A surface rich in lysine and arginine poses a chemical problem: its charged groups are well solvated, and a binder must make up for the water it displaces. On this target, a RelE/ParE family toxin of a type II toxin-antitoxin system from Bacillales, such residues lay among nonpolar ones across a strand and neighboring helices. All structures and outcomes here were computed, not measured, and may not reflect real binding.

Target sequence: MPEYKVKIRKPAAKYYEKLPAKLKNKVKDVINQLRENPYAIPNVKPLEGSEHDDFRIRIGSLRLLYRIQNNTLIIIVLDLGPRGDIYK

Starting 90-residue minibinder: MSLKEKYEEKEEEILGDLDFLIDLLKKARGDKSDVRFLVMLMIGNYETLPYDYLSEENKEAYEILRRYQNDPNADFDKLLKELEEVYKKY

Computed backbone of the complex, before any changes:
Amino acid sequence: MPEYKVKIRKPAAKYYEKLPAKLKNKVKDVINQLRENPYAIPNVKPLEGSEHDDFRIRIGSLRLLYRIQNNTLIIIVLDLGPRGDIYK
Amino acid sequence: MSLKEKYEEKEEEILGDLDFLIDLLKKARGDKSDVRFLVMLMIGNYETLPYDYLSEENKEAYEILRRYQNDPNADFDKLLKELEEVYKKY
Repeated sequence: MPEYKVKIRKPAAKYYEKLPAKLKNKVKDVINQLRENPYAIPNVKPLEGSEHDDFRIRIGSLRLLYRIQNNTLIIIVLDLGPRGDIYK
Repeated sequence: MSLKEKYEEKEEEILGDLDFLIDLLKKARGDKSDVRFLVMLMIGNYETLPYDYLSEENKEAYEILRRYQNDPNADFDKLLKELEEVYKKY
């Protein structure tokens, strides 16, 4: 099973660091699941109209926006934020 | 600004700068699982390139991060000091 490498944009990393520990743990669990198999995780909605393989996943009150680059086995965490801040 | 413009225009905004990592680690002090998560993210970024393509600064940082991540008893203050020494050197 190939493991994906994860990159994260700086604003998402800064937002993550401000979270309460309980939410940090949920975000870490999701990102680790994505690393193991990004297509086996539930509660994912593909981003319509995107020219890339972009996805949105719900994590409690938060949403994580990420991109899958299958040719290189890379996941890029594009954004992390509360509901309503992530562009619909 | 379109969603495409928002995320494509800022490729250099990826966590990969040693000083930015050091700042995040300082904020994560006292939370071992948080520190290890940040270390994992930085290792992942370095590993998207072959080792020989990394700058000498990045090679040194990478080796420090790998040693920390592979040692369940690793000392956070030592990690931070070693990364700061690399940053000052270059």

Each candidate was made from the parent sequence, meaning the best design so far. With Tyr7→Lys and Lys10→Leu in the binder's first helix, the predicted interface was far less stable. Binder Tyr7 had lain against target Leu65, Leu78 and Asp79, hydrogen-bonding to the last, whereas lysine reached only target His52. The new leucine met target Arg9, but the helix lost target Glu51 and Tyr87.

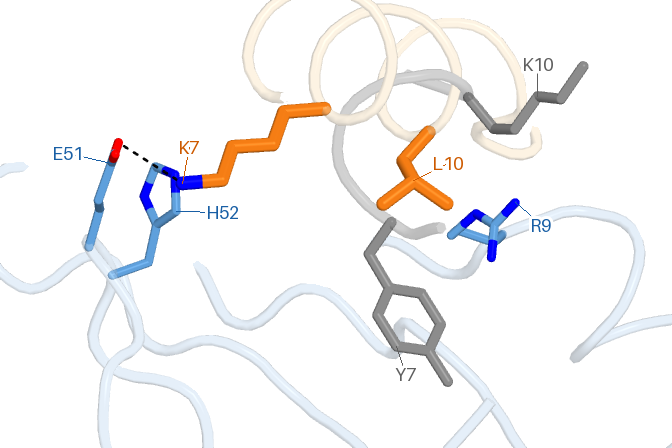
Tyr7→Lys and Lys10→Leu near target Arg9, Glu51 and His52, with old side chains gray, new ones orange and target residues blue. Throughout, dashed lines are the polar contacts of just the one model drawn; the text counts only contacts that most of the models share.

Gly44→Asp and Asn45→Thr, in the third helix, were predicted to enhance affinity. Where glycine had only grazed the target, aspartate rested against its Lys5 and Val6, hydrogen-bonded to the Val6 backbone and formed a salt bridge with its Arg35. Binder position 45 stayed peripheral as the pose shifted, so the aspartate seemed the likelier contributor. Both changes were kept.

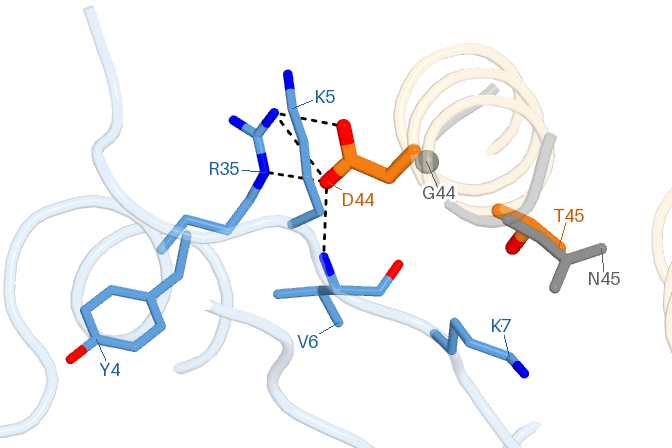
Gly44→Asp and Asn45→Thr near target Lys5, Val6, Lys7 and Arg35.

The candidate with Ser33→Tyr and Asp44→Asn, in the same helix, was computed to be far worse than the parent sequence. Asparagine kept the backbone hydrogen bond but, being neutral, lost the salt bridge to target Arg35. Tyrosine leaned on target Lys28 without serine's hydrogen bond, and binder Asp34 lost its pairing with target Lys24.

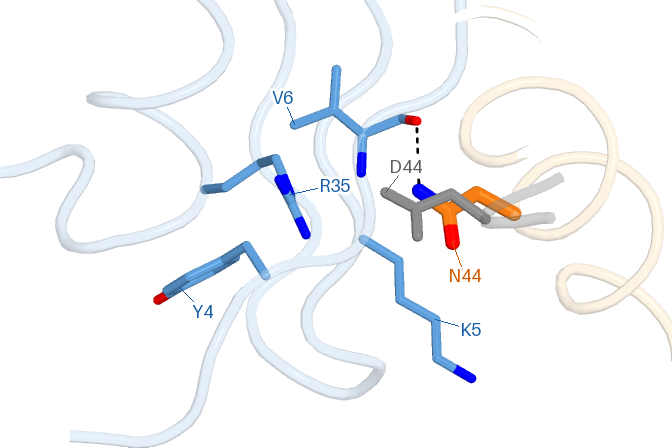
Asp44→Asn near target Lys5, Val6 and Arg35.

The modeled complex suggested that Ile14→Tyr, in the loop after the first helix, and Leu41→Val, in the third helix, tightened binding. Tyrosine spread across target Lys7, Arg9 and Ile76, while valine added target Ile8. The pose shifted, restoring the starting design's backbone hydrogen bonds to target Ile8 and Lys10, which may have mattered as much as either side chain. This became the parent sequence.

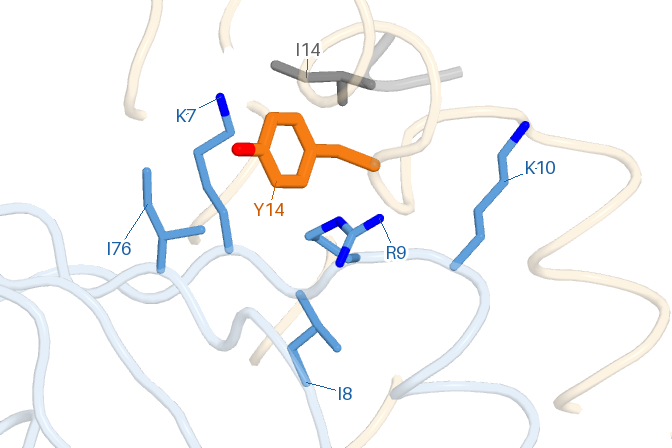
Ile14→Tyr near target Lys7, Arg9 and Ile76.

Asp34→Thr and Thr48→Trp, toward opposite ends of the third helix, impaired predicted binding. Aspartate had hydrogen-bonded to target Tyr16 and paired with target Lys24; threonine offered only a hydrogen bond to that lysine. Tryptophan, for all its bulk, touched the same target residues as before, Lys7 and Ile74.

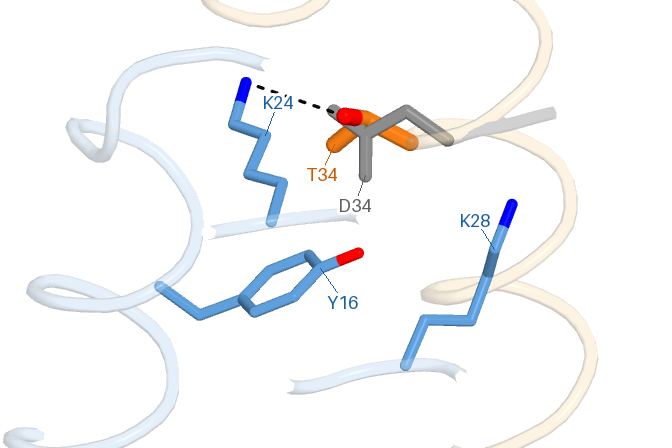
Asp34→Thr near target Tyr16, Lys24 and Lys28.

With Leu3→Lys in the first helix and Tyr14→Glu in the loop, expected affinity stayed about level, and the parent sequence was retained. Binder position 3 had no lasting contact either way. Glutamate gave up target Arg9 and Ile76 but gained a salt bridge to target Lys7, perhaps an even trade.

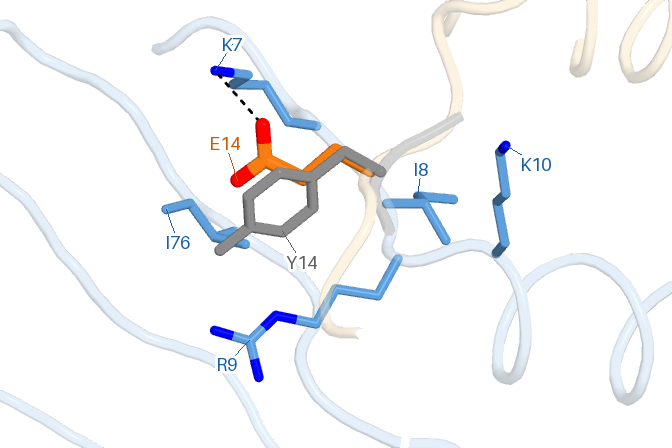
Tyr14→Glu near target Lys7, Arg9 and Ile76.

After the loop changes Tyr14→Ile and Leu15→Met, the modeled interface was plausibly more stable. Isoleucine still lay against target Lys7 and Arg9, and methionine kept leucine's hydrogen bond to target Ile8, which used only backbone atoms. The contacts did not explain the gain. Both changes were carried forward.

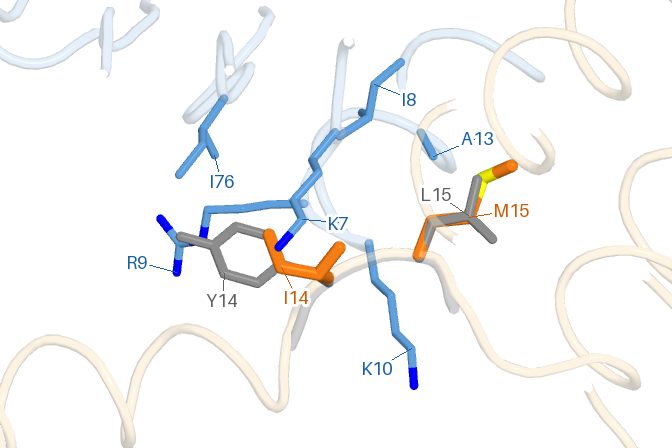
Tyr14→Ile and Leu15→Met near target Lys7, Ile8 and Arg9.

Met40→Asp and Asp44→Gln, a turn apart in the third helix, were predicted to reduce affinity sharply. The salt bridge to target Arg35 moved to binder position 40, replacing methionine's packing, while glutamine hydrogen-bonded to that arginine and the target Val6 backbone. Apparently a nearby negative charge could not substitute for the original arrangement.

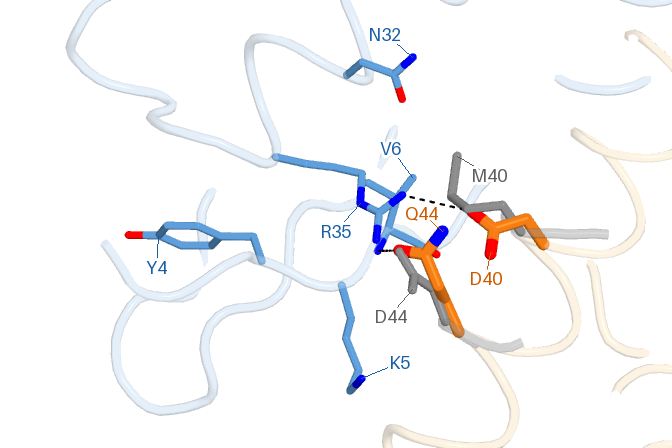
Met40→Asp and Asp44→Gln near target Lys5, Val6 and Arg35.

Lys27→Leu in the second helix and Phe37→Asp in the third came out far worse in the prediction. The lysine had touched target Glu17, and the phenylalanine had nestled among target Ile8, Tyr16, Lys28 and Ile31. No reliable placement emerged for this candidate, possibly because burying a carboxylate in that largely nonpolar patch was too costly.

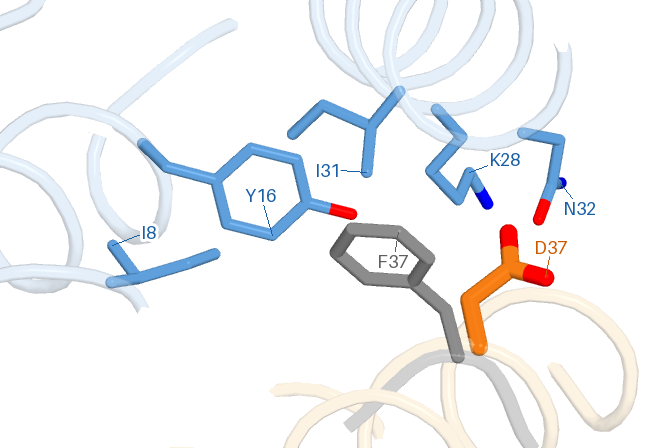
Phe37→Asp, overlaid on the parent sequence's pose, near target Ile8, Tyr16, Lys28 and Ile31.

Modeling suggested that Ser33→Glu and Asp44→Gly, both in the third helix, greatly loosened binding. Glutamate scarcely reached target Lys28 despite their opposite charges, and serine's hydrogen bond was gone. Glycine, lacking a side chain, surrendered the links to target Val6 and Arg35.

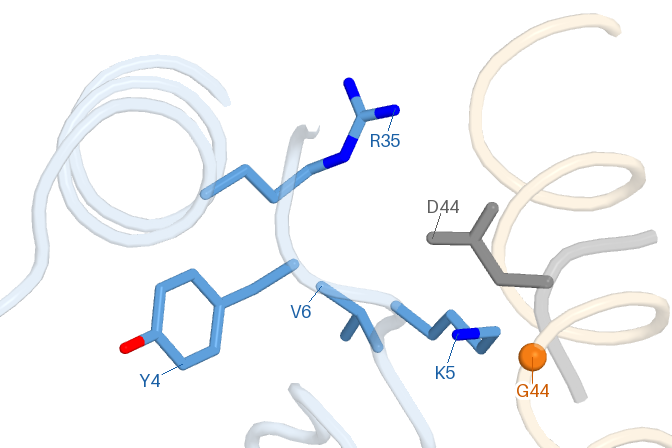
Asp44→Gly near target Lys5, Val6 and Arg35.

Glu11→Lys in the first helix and Asp17→Leu in the loop severely impaired computed binding. The two acids had formed salt bridges with target Lys7 and Lys10, respectively, which neither replacement could do. The pose shifted, and the backbone hydrogen bond to target Lys10 and the packing of binder Ile14 disappeared, suggesting that the charges had helped align this segment.

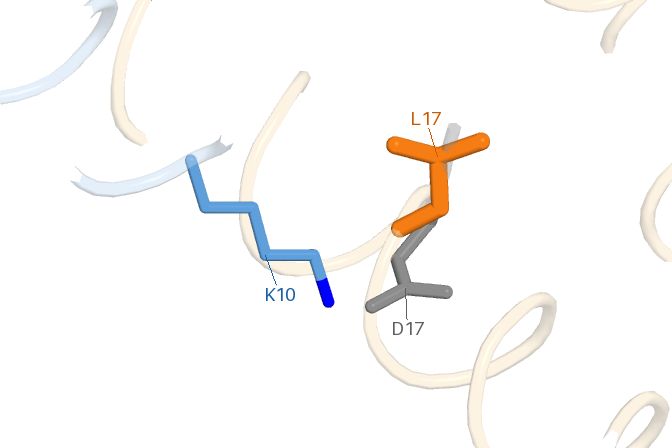
Asp17→Leu near target Lys10.

With Phe37→Met and Met40→Gln in the third helix, predicted affinity sank far below that of the parent sequence. The binder adopted a different pose, its Met37 lying against target Lys7 and Arg9 and its position 40 leaving target Arg35. Nonpolar character alone may have been insufficient to replace the ring.

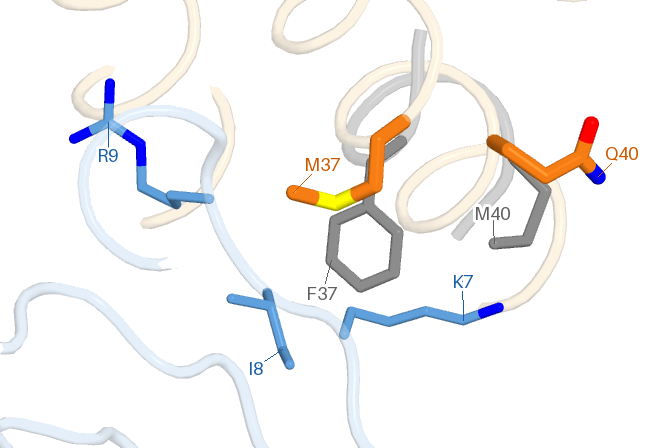
Phe37→Met and Met40→Gln with target Lys7, Ile8 and Arg9.

Leu24→Trp in the second helix and Thr45→Gln in the third left the modeled interface much less stable. Tryptophan extended leucine's contact with target Glu17 to Ala13 and Tyr16, and glutamine gained a hydrogen bond to the target Ile8 backbone. Binder Asp34 lost its packing against target Tyr16, hinting at crowding, but the contacts did not clearly explain so large a drop.

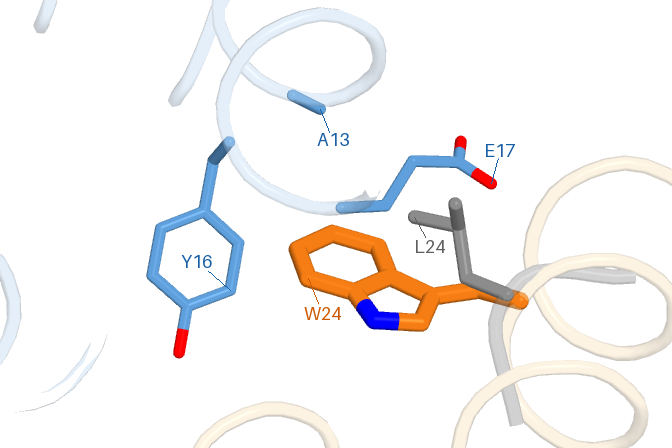
Leu24→Trp near target Ala13, Tyr16 and Glu17.

Met15→Leu in the loop and Phe37→Gln in the third helix were predicted to reduce affinity greatly. The binder could not be positioned with confidence. Because leucine had served in earlier parent sequences, suspicion fell mainly on exchanging the aromatic ring for a polar amide.

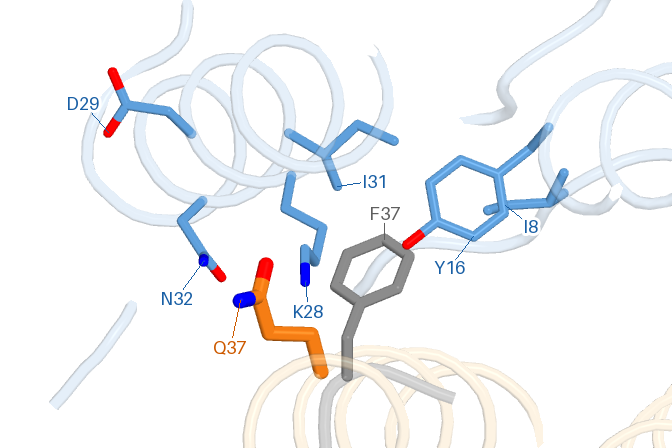
Phe37→Gln, overlaid on the parent sequence's pose, near target Ile8, Tyr16, Lys28 and Ile31.

The candidate with Leu3→Thr in the first helix and Asp34→Met in the third was computed to be worse. Binder position 3 again made no stable contact. Methionine lay against target Tyr16, Lys24 and Lys28, but that packing apparently did not repay the loss of aspartate's hydrogen bond and salt bridge.

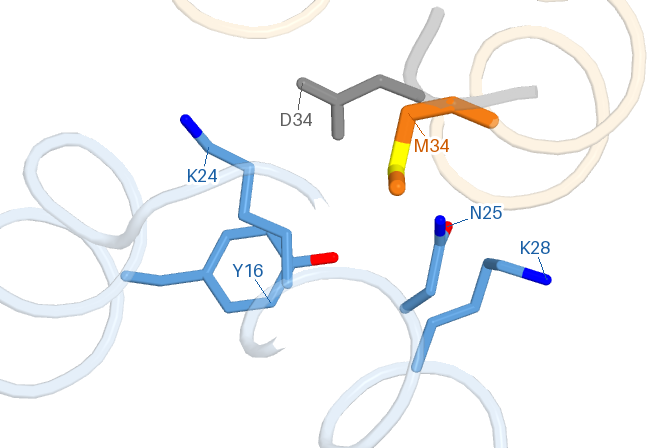
Asp34→Met near target Tyr16, Lys24 and Lys28.

The model suggested that Leu38→Phe and Val41→Ile, in the third helix, loosened binding. Each larger side chain gained packing, phenylalanine on target Tyr16 and isoleucine on target Val6. However, the pose shifted, binder Ile14 left target Lys7 and Arg9, and the backbone hydrogen bond to target Lys10 was lost. The added bulk may have pried the loop away.

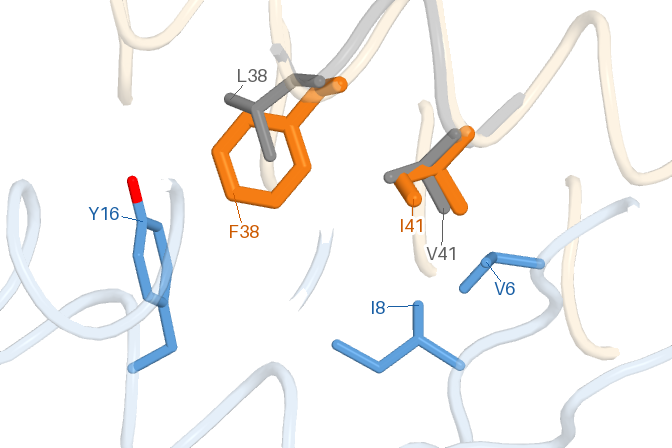
Leu38→Phe and Val41→Ile near target Val6, Ile8 and Tyr16.

The best design overall differed from the start by Leu15→Met, Leu41→Val, Gly44→Asp and Asn45→Thr. It was predicted to bind far better, through a confidently modeled interface.

Its sequence: MSLKEKYEEKEEEIMGDLDFLIDLLKKARGDKSDVRFLVMVMIDTYETLPYDYLSEENKEAYEILRRYQNDPNADFDKLLKELEEVYKKY

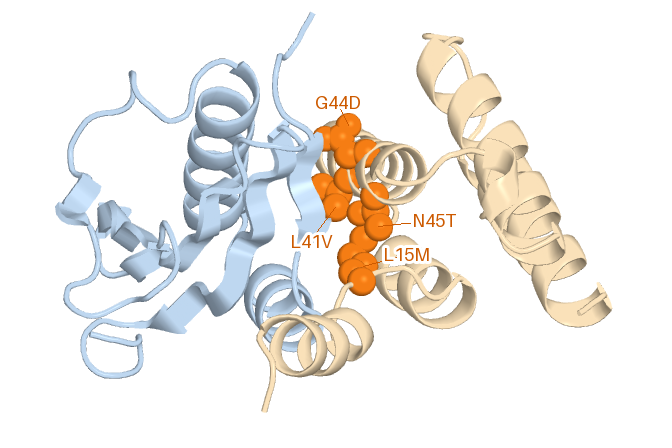
The whole final complex, with the target pale blue, the binder pale orange and side chains that differ from the start as orange spheres.

Because changes came in pairs, preferences at single positions remained inferences. The predictions favored an aromatic binder Phe37 against target Ile8, Tyr16 and Ile31, flanked by well-placed acids: binder Asp44 for target Arg35 and the Val6 backbone, and binder Asp34 for target Tyr16 and Lys24. They also favored binder Glu11 and Asp17 opposite target lysines, with the segment between them hydrogen-bonded to the target backbone, along with a small polar Ser33, a nonpolar Met40 and a compact Val41 on the binder. They disfavored removing those acids, replacing the ring, or adding bulk at binder positions 24, 38 and 48, even when new contacts appeared.